A glutamate on one strand of the target, with a phenylalanine and a methionine nearby, marks the place where this nanobody's CDR2 loop is modelled to dock. The target is an FMN-binding domain-containing protein from Clostridiaceae. All structures and binding effects here are model predictions, and experiments might show otherwise.

Target sequence: MMNSSAKKFQEECHLKNILRTSAMALITAGLVAGCSTPAPKPLVDGTYSVMFDQPDSTNWKAFMTIEIADGRITDVNYDYEGTGDNEGKLKSEDAAYNEAMFATKGTKPTIYLDELEKSLLEHQDPDKVDTVSGATTSSKDFRTFVKAVLESAREGKKDPIIISQYE

Starting nanobody: EVQLQESGGGLVQAGGSLRLSCAASGSIKSSYDLGWYRQAPGKQREVVAVIKGLSIIYYVDSVKGRFTISRDNAKNTVYLQMNSLKPEDTAVYYCNVARSRGGSIEEWGKGTLVTVSS

Predicted complex (target, then binder):
Amino acid sequence: MMNSSAKKFQEECHLKNILRTSAMALITAGLVAGCSTPAPKPLVDGTYSVMFDQPDSTNWKAFMTIEIADGRITDVNYDYEGTGDNEGKLKSEDAAYNEAMFATKGTKPTIYLDELEKSLLEHQDPDKVDTVSGATTSSKDFRTFVKAVLESAREGKKDPIIISQYE
Amino acid sequence: EVQLQESGGGLVQAGGSLRLSCAASGSIKSSYDLGWYRQAPGKQREVVAVIKGLSIIYYVDSVKGRFTISRDNAKNTVYLQMNSLKPEDTAVYYCNVARSRGGSIEEWGKGTLVTVSS
């Protein structure tokens, strides 16, 4: 039973903050509990997008769209738009690409894109999204894209984000 | 669960314009393919326009340069701007949302009639 102790602690923290005006006041007057650090900026609701500046050497260009509602990630769409010989296609919908990749890597866009998206929706944190075996580059790029989107979402900047493919 | 309701159909003279709207009762996910389809009397339903991914837009050849599909995420709405209408565009127009990556999500509107008179 910690209710009376917790209440007493909150009252003492408030009183000590008032009575101690020296260097400790800033620390004890921190975020709202009177004794904590400021919370991180909330995510601004809306639709955010990120993409590479150019396609990769196989004529696929990664993109991501993220929806934020009530300060949380509620949708993520990660895929590749085709260029050149792949124009008009999504990589996840290209049967030949999926068949060939599955045969050599044991995974394919229809599998690993969904795995990455679901992991982000569950964890809400790109650093908790594990690499998918056989899709190491796509997994790393996924986390990079999410981090860029979240940085913009904390500032409410909804302009499309462009990331260099070859840095 | 997403319910779709089309509006903006009606009777129009050849060469005229209409703008169809498709309002969703729930959130249209960014992972959904968004489309307009049509069914003329006595014919099979055919694709008119589809938005995929970030920038992929498909149009059936017969409407290219005349029709424009777009979306407004803030309003949960998909549009079809129909210009230079022809009698052969006469059909019931249906809105569709779908997810092609193994999902079972596919929702259709009830349709809106477009009649183009010569």

Residues are numbered sequentially along each chain. Initially, CDR2 meets that glutamate, the target's Glu81, while CDR1 lies against its Asp75 and Asn77, and CDR3 reaches its helical Asp114 and Glu117. This design is the first lead, and each mutant is built on the current lead and compared with it.

## Ser55 to Gly

Engineered into CDR2, the Ser55 to Gly mutation is predicted to loosen binding greatly. Serine hydrogen-bonds to the target's Glu81 through both backbone and side chain. Glycine removes the hydroxyl and makes the loop more flexible, and either change may explain why no reliable pose emerges.

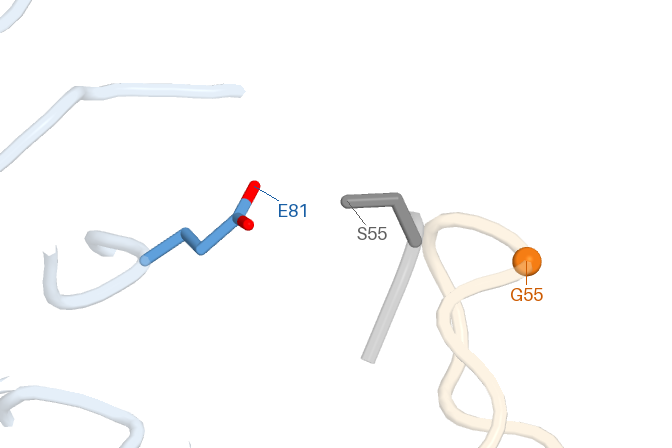
Ser55 to Gly beside the target's Glu81, with the old side chain in gray, the new in orange and target residues in blue. Here and below, any dashes link polar atoms that lie close in one sampled model; the description keeps to bonds found in a majority of the models.

## Ile56 to Met

Here is what Ile56 to Met does in the model: it lowers affinity. Both CDR2 side chains rest against the target's Glu81, Gly88, Lys89 and Leu90, so the contacts do not explain the loss. Branched isoleucine may simply cost less to immobilize than flexible methionine.

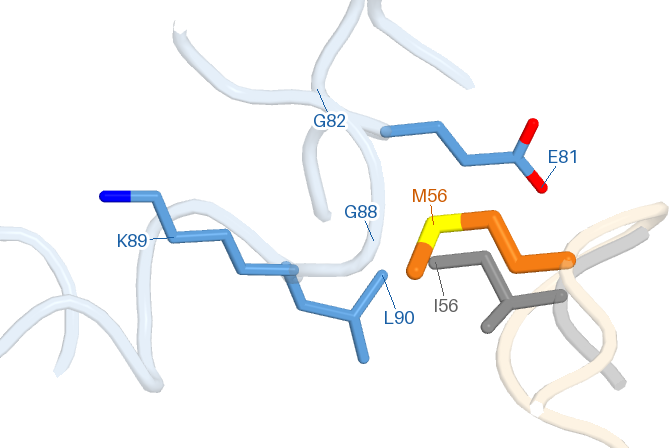
Ile56 to Met with the target's Glu81, Gly88, Lys89 and Leu90.

## Leu54 to Met

Calculations indicate that Leu54 to Met, also in CDR2, is roughly neutral toward complex formation. Leucine covers the target's Met51 and Phe63, whereas methionine keeps Phe63 and trades Met51 for Ser49 and Thr65. The backbone bond to Glu81 survives. One sizeable hydrophobic group apparently substitutes for another, but without a gain the lead keeps leucine.

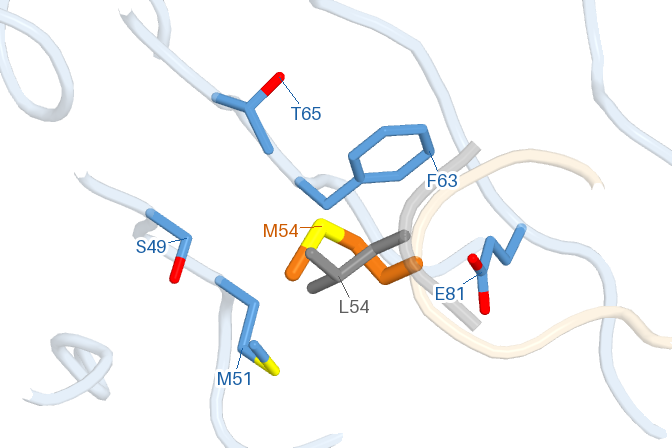
Leu54 to Met with the target's Ser49, Met51, Phe63, Thr65 and Glu81.

## Ser55 to His

The complex bearing Ser55 to His is likely far looser than that of the current lead. Serine's bonds to the target's Glu81 give way to a model with no dependable placement. Histidine can donate a hydrogen bond, but its ring probably cannot match the geometry of a small hydroxyl.

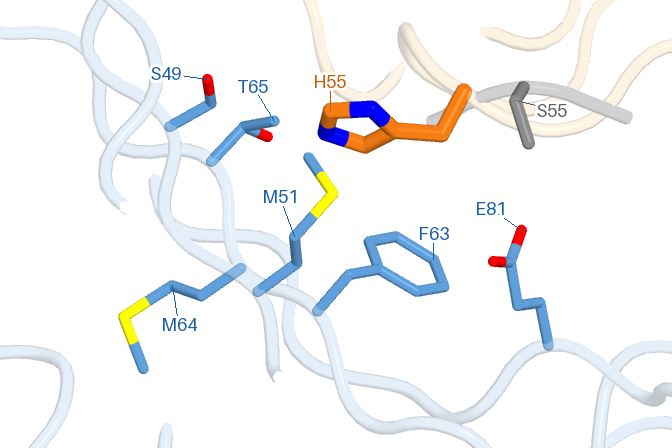
Ser55 to His with the target's Met51, Phe63 and Glu81.

## Tyr58 to Asn

With Tyr58 to Asn included, the binder is expected to outbind the current lead. This CDR2 tyrosine makes no consistent contact, while asparagine hydrogen-bonds to the backbone of the target's Gly88. The shorter amide seems well placed for that loop, although the binder's Ser30 loses its side-chain bond to the target's Asp75. This mutant becomes the lead.

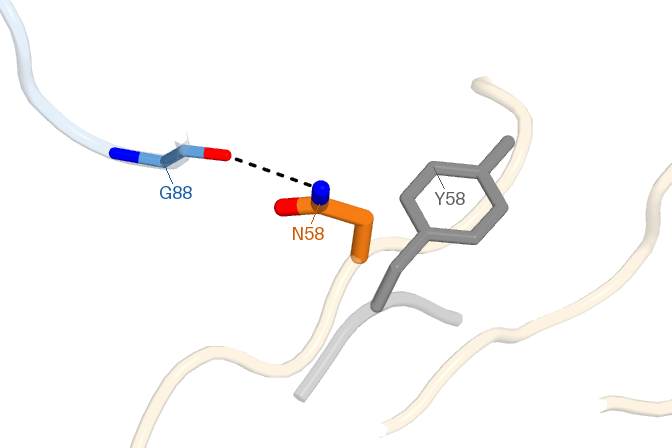
Tyr58 to Asn beside the target's Gly88.

## Ser30 to Phe and Arg101 to Ser

The affinity of the mutant combining Ser30 to Phe and Arg101 to Ser is estimated to be lower than the lead's. In CDR1, phenylalanine gives up serine's hydrogen bond to the target's Thr65, lies against Thr47 and Thr65, and moves a backbone bond from Glu67 to Asn77.

In CDR3, the lead's Arg101 forms salt bridges with the target's Asp79, Asp114 and Glu117, bonds to the Tyr78 backbone and leans on Leu113. Serine only grazes this region. Losing a cation among so many carboxylates is a plausible cause, but neither mutation is tested alone.

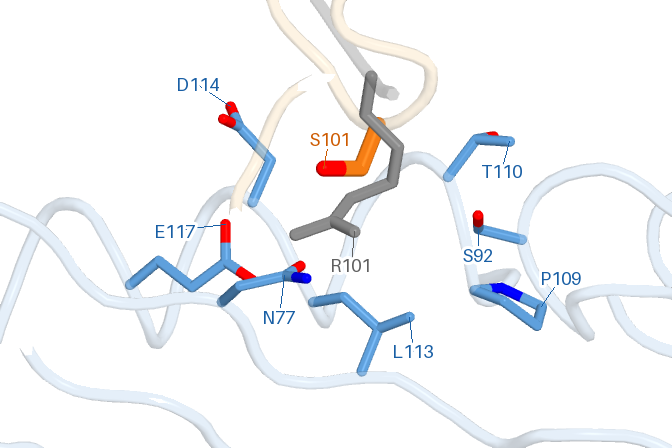
Arg101 to Ser with the target's Leu113, Asp114 and Glu117.

## Leu54 to Thr

Introduced into the current lead, Leu54 to Thr is predicted to weaken binding. Threonine retains contact with the target's Phe63 and the backbone bond to Glu81, and even adds a side-chain bond to Glu81. However, it loses Met51 without reaching other surface as methionine does. The added bond apparently cannot repay the reduced nonpolar coverage.

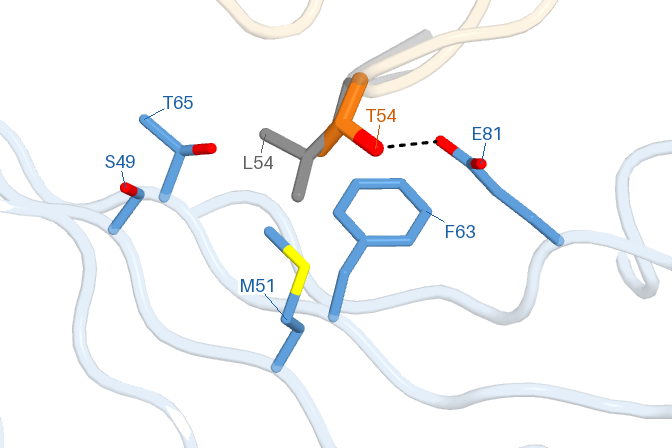
Leu54 to Thr with the target's Met51, Phe63 and Glu81.

## Ser55 to His and Asn58 to Arg

Together, Ser55 to His and Asn58 to Arg sharply lower the computed affinity. Arginine preserves the bond to the target's Gly88 backbone, but histidine abandons Glu81 for Phe63. Other contacts shift, with the binder's Leu54 leaving the target's Met51 for Thr65. Histidine is the likelier cause, since it was very costly alone in the starting design.

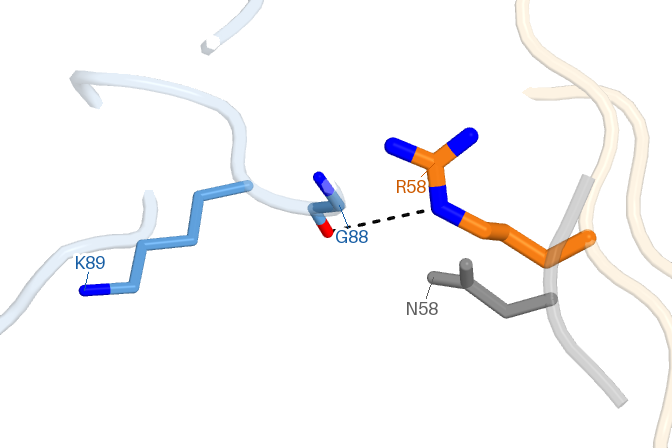
Asn58 to Arg with the target's Gly88 and Lys89.

## Lys29 to Arg and Ser30 to Val

Calculations indicate that Lys29 to Arg with Ser30 to Val favors complex formation. Lysine merely rests against the target's Asp75, while arginine adds a salt bridge to it and a hydrogen bond to the Thr74 backbone. Valine exchanges serine's bonds to the target's Thr65 and Glu67 for packing across Thr65, Glu67, Asp75 and Val76, with backbone bonds to Asp75 and Asn77.

The binder's Ser31 also gains a backbone bond to Asp75, while losing contact with Asn77. CDR1 thus appears to pair with the target strand, an arrangement that suits β-branched valine. The mutations share the credit, and both enter the lead.

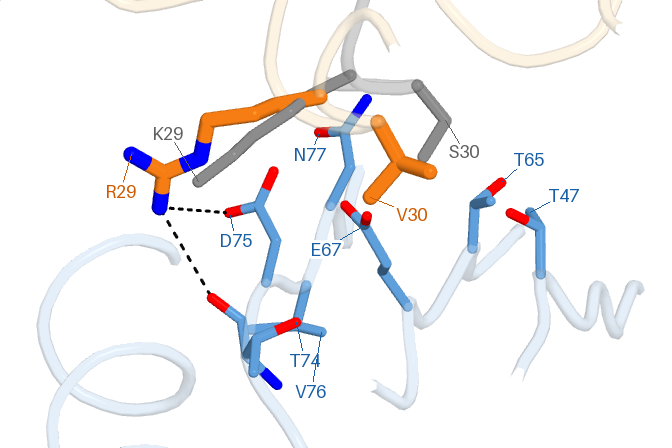
Lys29 to Arg and Ser30 to Val with the target's Thr65, Glu67 and Thr74 through Asn77.

## Gly53 to Asn

With Gly53 to Asn, the complex is likely much looser than with the current lead. This CDR2 glycine only brushes the target's Phe63, Glu81 and Leu90, and the mutant yields no trustworthy pose. There may be no room for a side chain, or the loop may need glycine's backbone freedom.

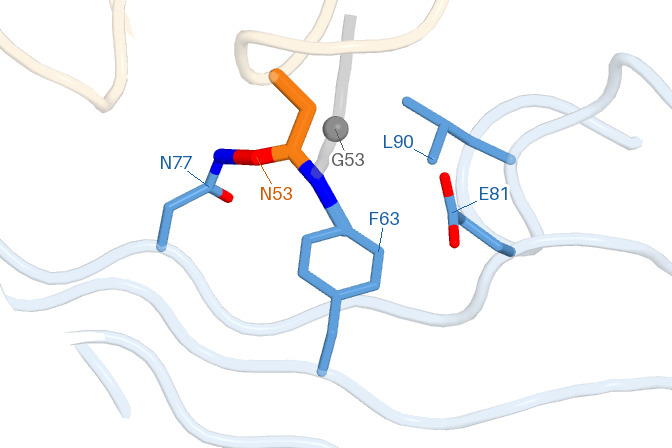
Gly53 to Asn with the target's Phe63, Asn77, Glu81 and Leu90.

## Leu54 to Asn

Carrying Leu54 to Asn, the binder is expected to fall far behind the current lead. Asparagine keeps the backbone bond to the target's Glu81 and touches Phe63, but loses Met51. It resembles leucine in shape, so the penalty suggests that a polar amide is poorly suited to this hydrophobic patch.

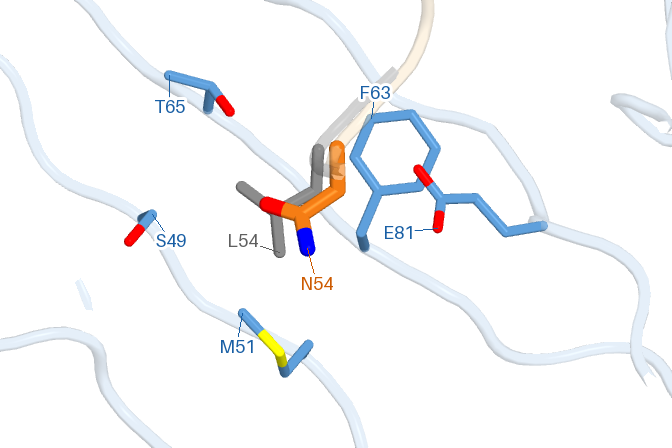
Leu54 to Asn with the target's Met51, Phe63 and Glu81.

## Arg29 to Leu

The Arg29 to Leu mutant's affinity is estimated to be far below the lead's. Leucine cannot reproduce arginine's bonds to the target's Asp75 and Thr74, and settles on Thr47, Thr65 and Glu67. The binder's Val30 and Ser31 lose their backbone bonds to the strand, and a new salt bridge from its Arg99 to Asp75 does not compensate. Arginine probably helps hold CDR1 in register.

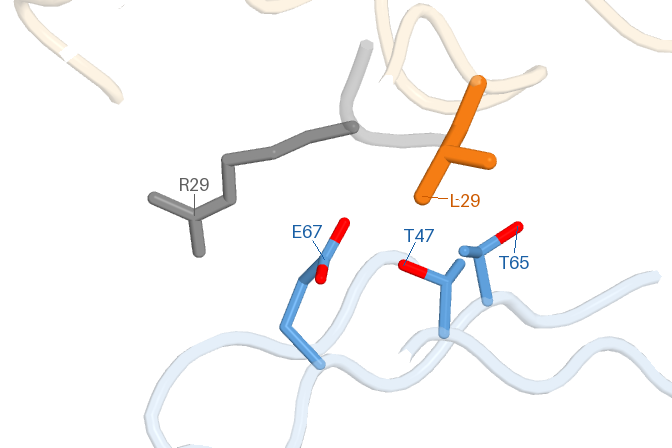
Arg29 to Leu with the target's Thr47, Thr65 and Glu67, the old binder overlaid on the new pose.

## Ser31 to His and Ile56 to Lys

Built into the lead together, Ser31 to His and Ile56 to Lys are predicted to loosen binding severely. Serine bonds to the target's Asp75, and isoleucine lies along Glu81 and Gly88 through Leu90, but the mutant cannot be placed with confidence. Crowding at Asp75 or a new charge beside the target's Lys89 could be responsible, and the effects cannot be separated.

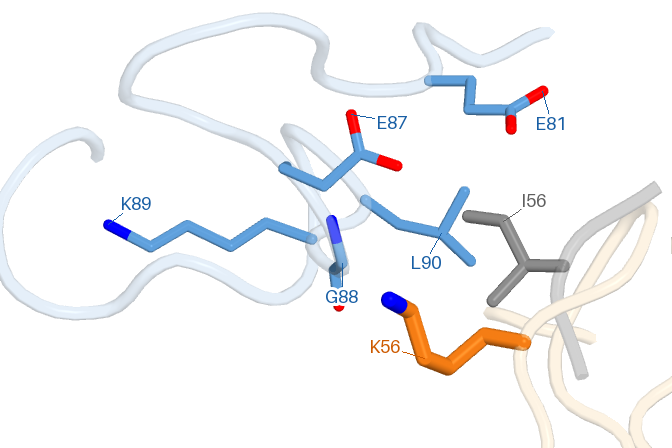
Ile56 to Lys with the target's Glu81, Gly88, Lys89 and Leu90.

## Asn58 to Asp

In the model, Asn58 to Asp lowers affinity. The bond to the target's Gly88 backbone disappears, and no steady contact replaces it. Asparagine and arginine, which both make that bond, can donate hydrogen, whereas aspartate normally cannot. Their partner is therefore probably a backbone carbonyl.

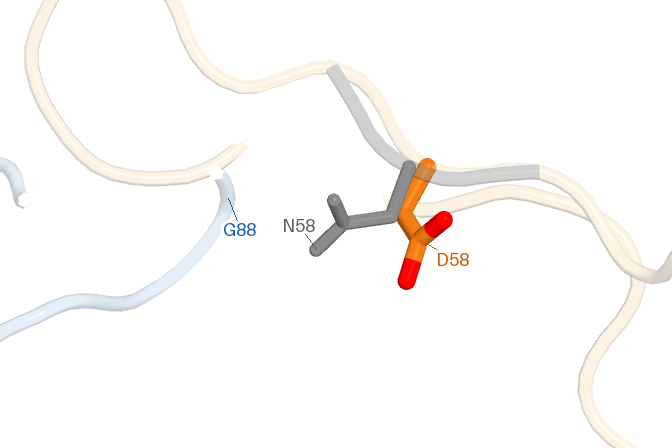
Asn58 to Asp beside the target's Gly88.

## Leu54 to Met and Ile56 to Met

Calculations indicate that pairing Leu54 to Met with Ile56 to Met disfavors complex formation. The binder's Met54 keeps the target's Met51 and Phe63 and adds Ser49. Its Met56 stays on the Gly88 loop but leaves Glu81, and its Ser55 loses the side-chain bond to that glutamate. The earlier single mutants point to Met56 as the likelier liability.

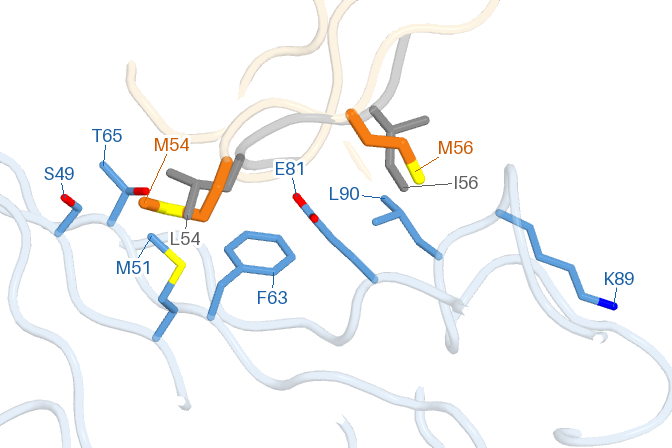
Leu54 to Met and Ile56 to Met with the target's Met51, Phe63, Glu81, Lys89 and Leu90.

## What the target asks of a binder

The best design overall carries Lys29 to Arg, Ser30 to Val and Tyr58 to Asn. It is predicted to bind far better than the starting nanobody, through a confidently modelled interface.

Final nanobody: EVQLQESGGGLVQAGGSLRLSCAASGSIRVSYDLGWYRQAPGKQREVVAVIKGLSIINYVDSVKGRFTISRDNAKNTVYLQMNSLKPEDTAVYYCNVARSRGGSIEEWGKGTLVTVSS

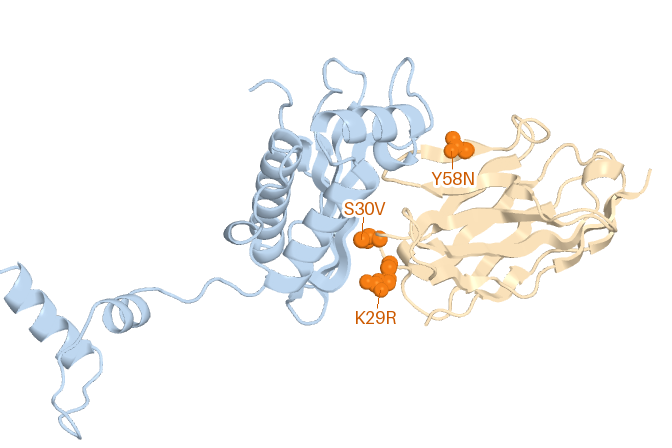
The final complex, with the target in pale blue, the binder in pale orange and the changed side chains as orange spheres.

In CDR1, the predictions favor Arg29 against the target's Asp75, followed by Val30 and Ser31 pairing with that strand. In CDR3, they appear to favor a long cation at position 101 among the target's Asp79, Asp114 and Glu117. Support for positions 30, 31 and 101 comes only from modelled contacts and double mutants.

In CDR2, they favor glycine at 53, leucine or methionine at 54 over the target's Met51 and Phe63, and the small Ser55 hydroxyl at Glu81. Position 56 does best with isoleucine along the target's Gly88 loop, and position 58 with a compact donor to its backbone. The changes to avoid are leucine at 29, asparagine at 53, polar residues at 54, glycine or histidine at 55, methionine at 56 and aspartate at 58.